# Shaping a minibinder against a bacterial DUF503 protein

The starting design was a 91-residue minibinder that laid helices 1 and 3 across the β-strands of its target, a bacterial DUF503 domain-containing protein.

Target sequence: MMIGLLEIDLFSEQFHSLKEKRRLLSSLKERLKHKFNIAVVESAYQDLWQQAQLSVVSLGPNRSILENTFKQIEDFIFLNYALQISKINIRYF

Starting design: MTVKERVRRQLRIVREIAHDARYPHLDILDRALDRAERELDRLSDETAEDVLDLAMVALGRQIQAAAQGREVSREAMEEFERQVNEKIDAA

Folding the sequences together gives this model.
């Protein structure tokens, strides 16, 4: 069994308040947890309107499975939210 | 970013995930991670990485148990804390 940590930096020009950002991120986090067997939090930029970082932890049998899960998460964000992914960092344990 | 800076940040992420998910026995997790953070600067980079590995394994067990509708036991979390303390004590 292997653990992956995915850190995703997100940007959106469309946020006009912290409340709007928090509502969208709450929706995104809940949908990710529902669709994938993962844990997720907002891990940086909590006080900025247009930026966010999510940290995702997933457990899987090997690196290839975790890479696929993280790719699917990235695709899910791209397809369902008006967010730009500005940086991705992945570490395996 | 130095190894220590990265380890400190990633230990914080472990804590934040566990608290957000409300996993059982957060008192034990917090106690172990509080000590790790206090000691971090005097530890070698290798020992700091080992402590992070232990924390991530413990988090992974919490995630797996929750997905199965189970809770990680207090005894399992105490074993995690003992392992962290042994790494720090040996440094």
């Amino acid at each position: 069994m292997m653990i992956g940590l995915l850190e995703i930096d997100l940007f959106s020009e469309q946020f006009h308040s912290l409340k709007e950002k928090r509502r969208l991120l709450s929706s995104l986090k809940e949908r990710l947890k529902h669709k994938f067997n993962i844990a997720v939090v907002e891990s940086a930029y909590q006080d900025l309107w247009q930026q966010a970082q999510l940290s995702v932890v997933s457990l899987g049998p090997n690196r290839s499975i975790l890479e696929n899960t993280f790719k699917q998460i990235e695709d899910f964000i791209f397809l369902n939210y008006a967010l730009q992914i500005s940086k991705i960092n992945i570490r395996y344990f | 970013m130095t190894v220590k800076e990265r380890v400190r940040r990633q230990l914080r992420i472990v804590r934040e995930i566990a608290h957000d998910a409300r996993y059982p026995h957060l008192d034990i997790l917090d106690r172990a991670l509080d000590r790790a953070e206090r000691e971090l600067d005097r530890l070698s980079d290798e020992t700091a990485e080992d402590v992070l590995d232990l924390a991530m394994v413990a988090l992974g067990r919490q995630i797996q148990a929750a997905a199965q509708g189970r809770e990680v036991s207090r005894e399992a979390m105490e074993e995690f804390e003992r392992q962290v303390n042994e790494k720090i004590d040996a440094a």

From helix 1, binder Q10, I13, I17 and D20 covered target L5, V41, S43, S55 and V57. From helix 3, binder L52, M56, L59, I63 and Q64 met a hydrophobic surface formed by target L5, A39, V57, L59 and F93. Salt bridges joined binder R9 to target E7 and binder E49 to target R91.

All structures and binding changes were computed, and none was checked by experiment. Each design was made from, and compared with, the best one so far, called the incumbent. Mutations always refer to the binder.

## 1. Q64F

Binder Q64, on helix 3, rested against target L59. Predicted affinity fell with phenylalanine. The ring kept the same partner, so the contacts did not explain the loss.

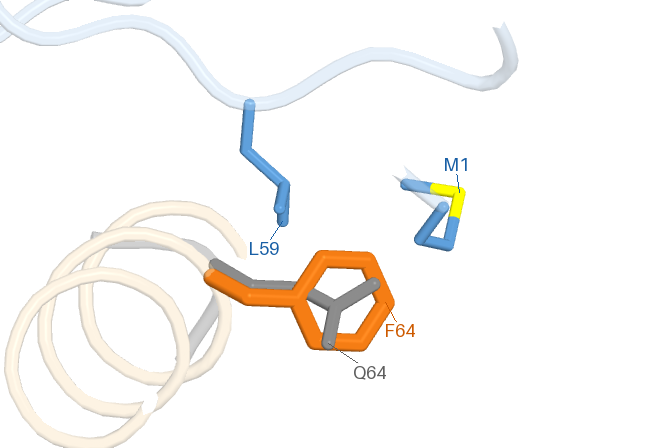
Q64F near target M1 and L59, with the old side chain gray, the new one orange and target residues blue. In every panel, a dashed line is a polar contact in that particular model; the text goes by what most predictions agree on, which may be fewer bonds.

## 2. D20A/D53K

Binder D20 on helix 1 lay against target V41, while binder D53 on helix 3 grazed target F93. Predicted binding was stronger, and this design became the incumbent. A20 scarcely reached V41, but K53 settled against F93. Binder R6 and V57 also gained packing with target R91 and I3, respectively. Removing carboxylates beside hydrophobic residues may have helped, though neither mutation was tested alone.

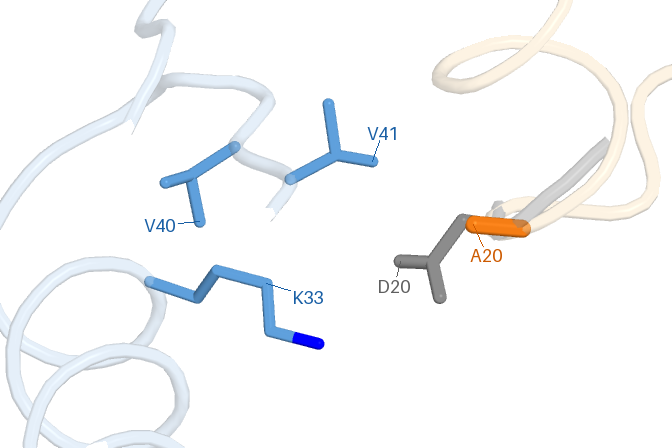
D20A near target K33, V40 and V41.

## 3. I13H

On helix 1, binder I13 sat over target S43 and S55. Histidine made predicted binding far weaker, and no reliable bound arrangement emerged. A polar ring probably fitted poorly where isoleucine lay close to the strands.

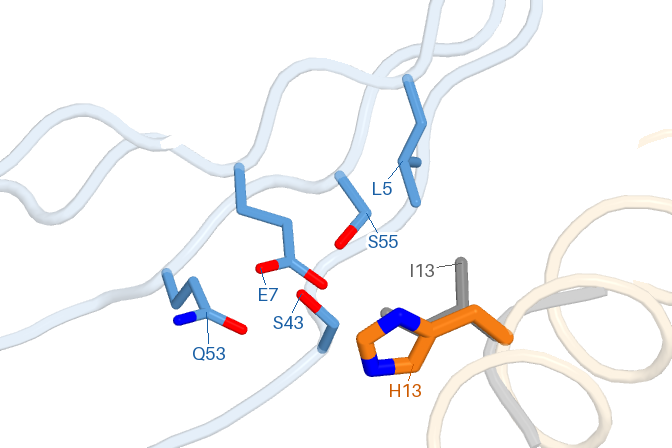
I13H among target L5, E7, S43, Q53 and S55.

## 4. G60P

Binder G60, within helix 3, lightly touched target I3 and L59. Predicted affinity fell sharply, and the binder could not be placed with confidence. Proline lacks a backbone amide hydrogen and likely distorted the helix.

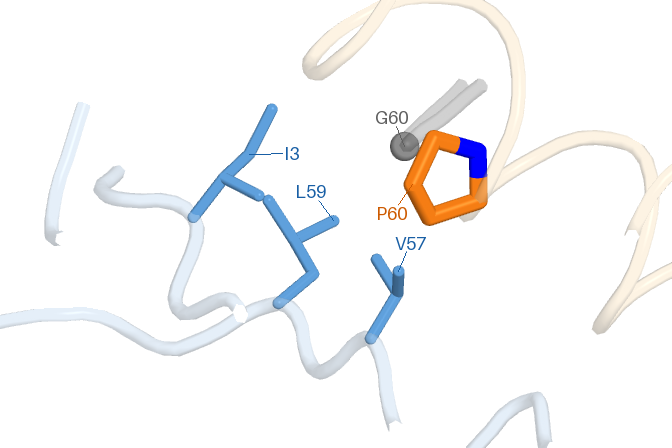
G60P opposite target I3, V57 and L59.

## 5. I13F/L52V

Binder I13 contacted target S43 and S55, and binder L52 on helix 3 met target F93. Together, the mutations left predicted binding much weaker and the docking uncertain. Crowding at 13, lost reach at 52, or both could have been responsible.

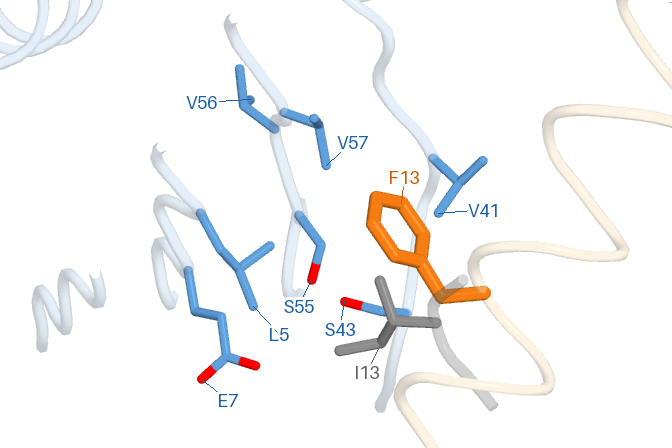
I13F with nearby target residues, including L5, S43 and S55.

## 6. L59M

Binder L59, on helix 3, packed against target V57. Predicted affinity was essentially unchanged, and the incumbent stayed. Methionine kept the contact, suggesting that a hydrophobic chain of similar size could serve here.

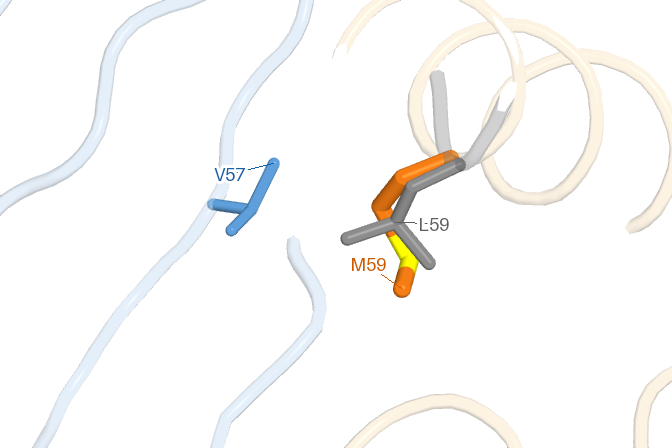
L59M beside target V57.

## 7. L52W/M56W

Binder L52 and M56, a helical turn apart, shared target F93, and M56 also reached target L5. Predicted affinity fell steeply. No dependable complex was obtained, perhaps because two tryptophans were too bulky for helix 3 to seat.

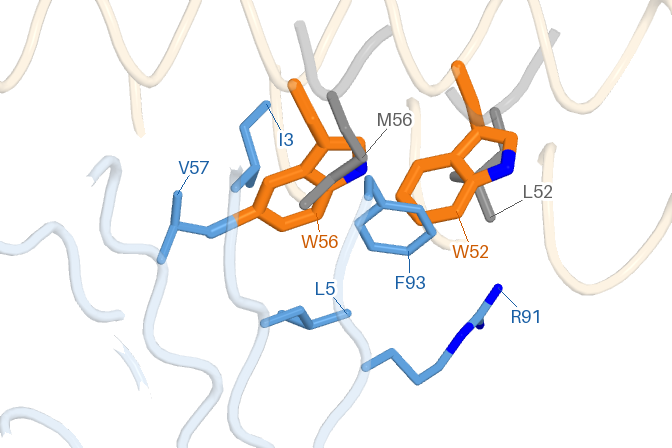
L52W/M56W facing target I3, L5, V57, R91 and F93.

## 8. L52M

This design changed only binder L52, the neighbor of target F93. Predicted binding was far weaker, although methionine still met F93 and binder R9 gained a hydrogen bond to target Q53. The contacts offered no clear cause; leucine's branched shape may have mattered.

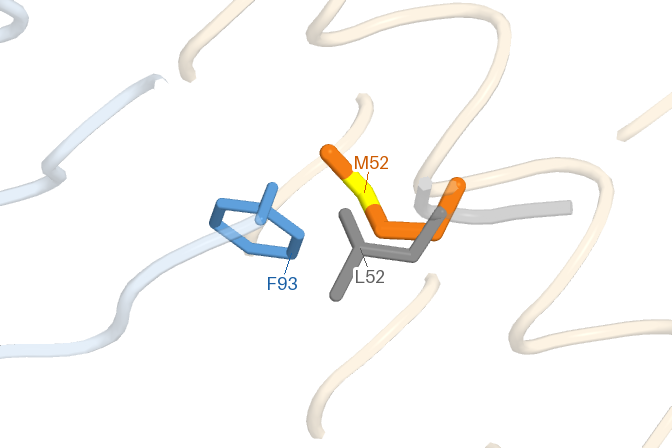
L52M beside target F93.

## 9. R6W

Binder R6, on helix 1, lay against target R91, bringing two positive charges together. With tryptophan, predicted affinity fell greatly. The ring touched target R91 and F93, and binder R9 gained a hydrogen bond to target Q53. These seemingly favorable changes left the loss unexplained.

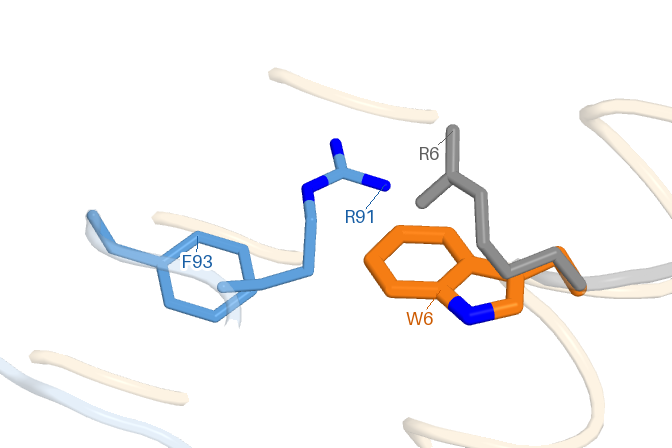
R6W near target R91 and F93.

## 10. I63F

Binder I63, on helix 3, contacted target A39 and V57. Predicted affinity rose, and I63F was carried forward. The ring left V57 and spread over target N37, I38, A39 and L59, plausibly covering the junction of loop and strand more fully. Elsewhere, target E7 gained a hydrogen bond from binder Q10 and packing from binder I13, while binder V57 lost its contact with target I3.

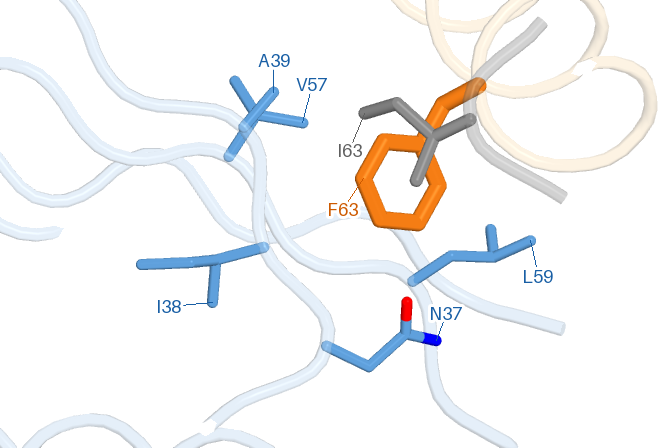
I63F among target N37, I38, A39, V57 and L59.

## 11. K53Q

In the new incumbent, binder K53 only brushed target F93. Predicted binding became much weaker with glutamine, even though it packed against F93. Packing did not account for this, so the lost positive charge may have mattered.

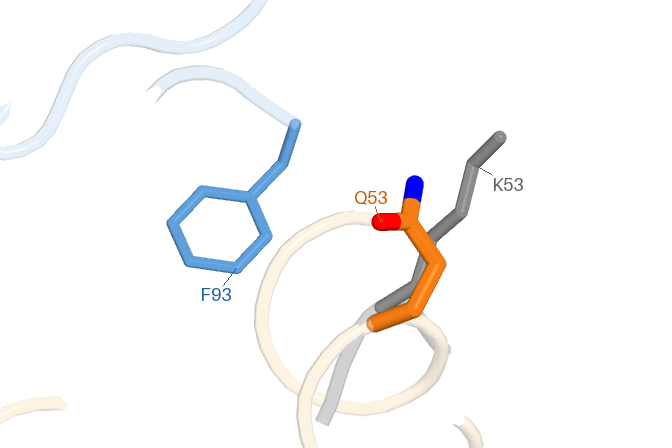
K53Q beside target F93.

## 12. I13L

Binder I13 now rested on target E7 and S55. Swapping it for its isomer caused a large fall in predicted affinity. Leucine kept S55 but contacted target L5 in place of E7. As with histidine, the site seemed to need isoleucine's particular β-branched shape.

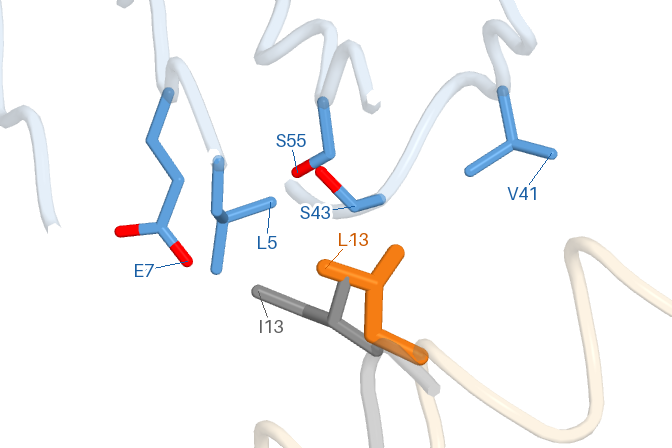
I13L among target L5, E7, V41, S43 and S55.

## 13. E49V/L59E

On helix 3, binder E49 paired with target R91, and binder L59 covered target V57. Predicted binding was far weaker, with no trustworthy placement. Removing a salt bridge and pressing a charge onto a hydrophobic patch could each have been costly.

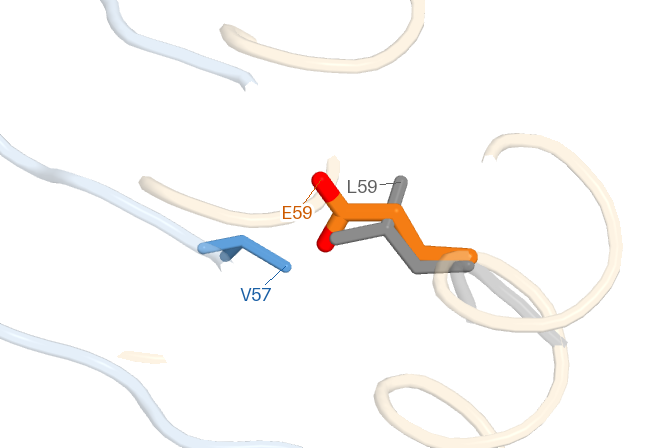
L59E near target V57, with the variant laid onto the incumbent's pose.

## 14. L59D/F63L

Binder L59 met target V57, while binder F63 spanned target N37, I38, A39 and L59. Predicted affinity fell heavily, and the binding mode was unresolved. Aspartate is costly to bury and leucine offers less surface than phenylalanine, but their effects could not be separated.

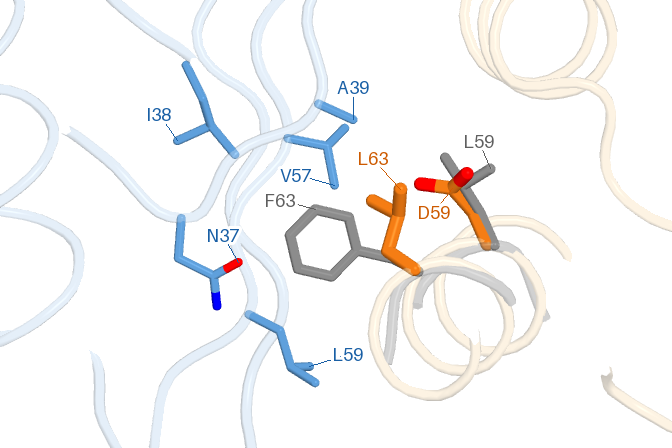
L59D/F63L laid onto the incumbent's pose, near target N37, I38, A39, V57 and L59.

## 15. E16L

Binder E16, on helix 1, skimmed target V41, E42 and S43. Leucine gave stronger predicted binding and joined the incumbent. It packed against S43, and the exchange may also have relieved repulsion from E42.

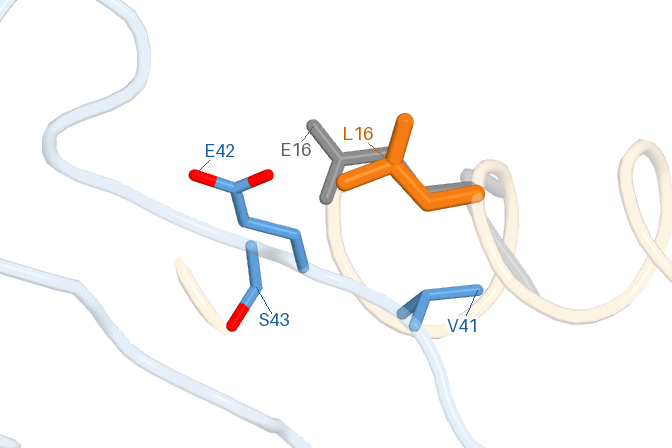
E16L alongside target V41, E42 and S43.

## 16. R9A/E49K

Binder R9 and E49 formed salt bridges with target E7 and R91, respectively. Predicted affinity fell. Neither replacement held a steady contact, and binder Q10 lost a hydrogen bond to target R91. Lost charge pairing was the likely cause, though each bridge's share was unknown.

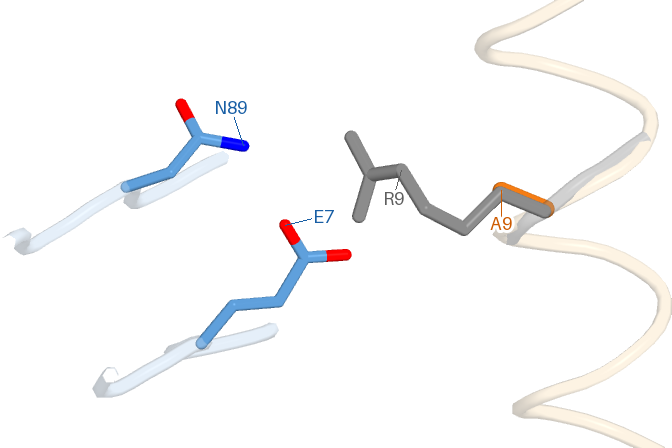
R9A near target E7 and N89.

## 17. L52V

Binder L52, still against target F93, became valine, this time alone. Predicted binding was weaker. Valine hardly reached the ring and was probably too short, although methionine had shown that reach alone was not enough.

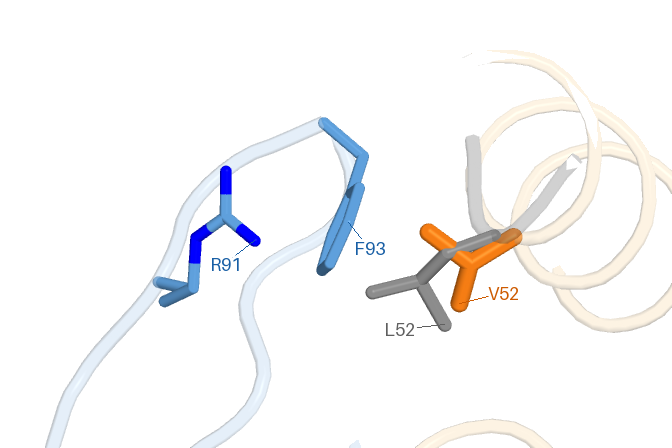
L52V near target R91 and F93.

## 18. Y23F

Binder Y23, in a loop, made glancing contact with target A39. Predicted affinity fell sharply on removal of its hydroxyl. Phenylalanine had no lasting target contact, but so small a contact change hardly explained the size of the loss.

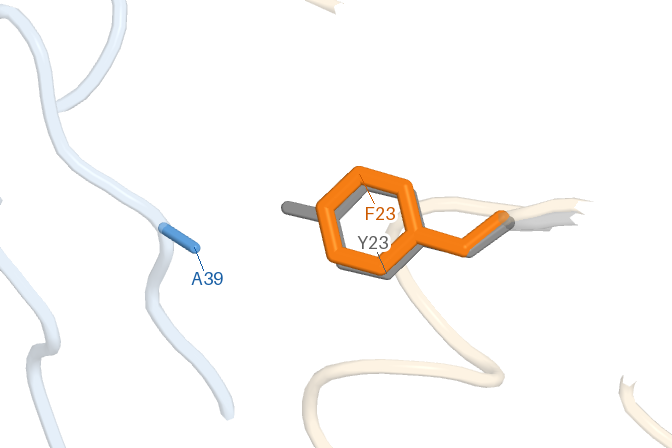
Y23F near target A39.

## 19. L16F

Binder L16 lay against target S43. With phenylalanine, predicted binding was much weaker. The S43 contact remained, leaving the cause unclear; a rigid ring may have fitted less well than leucine.

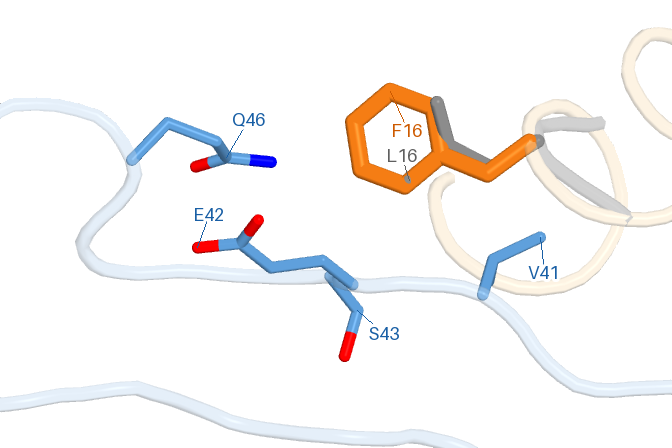
L16F alongside target V41, E42, S43 and Q46.

## The final design and what the target wants

Design 15, carrying E16L/D20A/D53K/I63F, was the best overall. Its predicted binding was far stronger than that of the start, and its interface was modelled with confidence.

Final design: MTVKERVRRQLRIVRLIAHAARYPHLDILDRALDRAERELDRLSDETAEDVLKLAMVALGRQFQAAAQGREVSREAMEEFERQVNEKIDAA

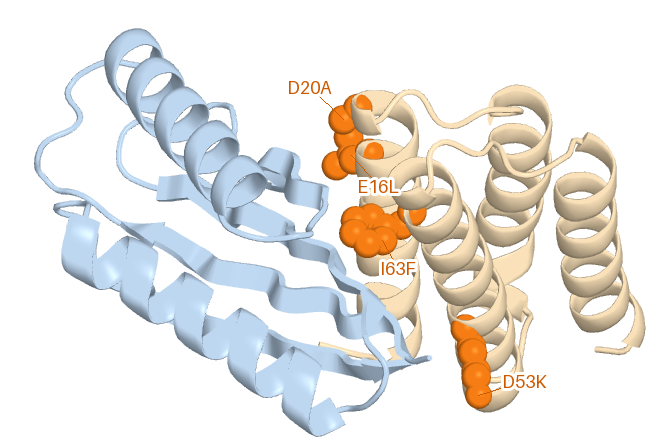
The final complex, with the target pale blue, the binder pale orange and side chains that differ from the start as orange spheres.

The predictions favored closely fitted hydrophobic side chains on two helices. On binder helix 1, this meant isoleucine at 13 over target E7 and S55, and leucine at 16 against target S43. On helix 3, it meant leucine at 52 against target F93, leucine or methionine at 59 against target V57, and phenylalanine at 63 by target N37 to A39. Binder I17 and M56 completed the packing but were never varied alone.

Around this core, the predictions favored keeping binder R9 and E49 opposite target E7 and R91, with binder Q10 hydrogen-bonded to both target residues. They also favored binder A20 together with K53, and retaining R6, Y23 and Q64. They disfavored proline at binder 60, rings at 13 or 16, paired tryptophans at 52 and 56, and combinations placing an acid at 59. Even conservative swaps at 13, 23 and 52 weakened predicted binding, so similar chemistry was no guarantee of a similar fit.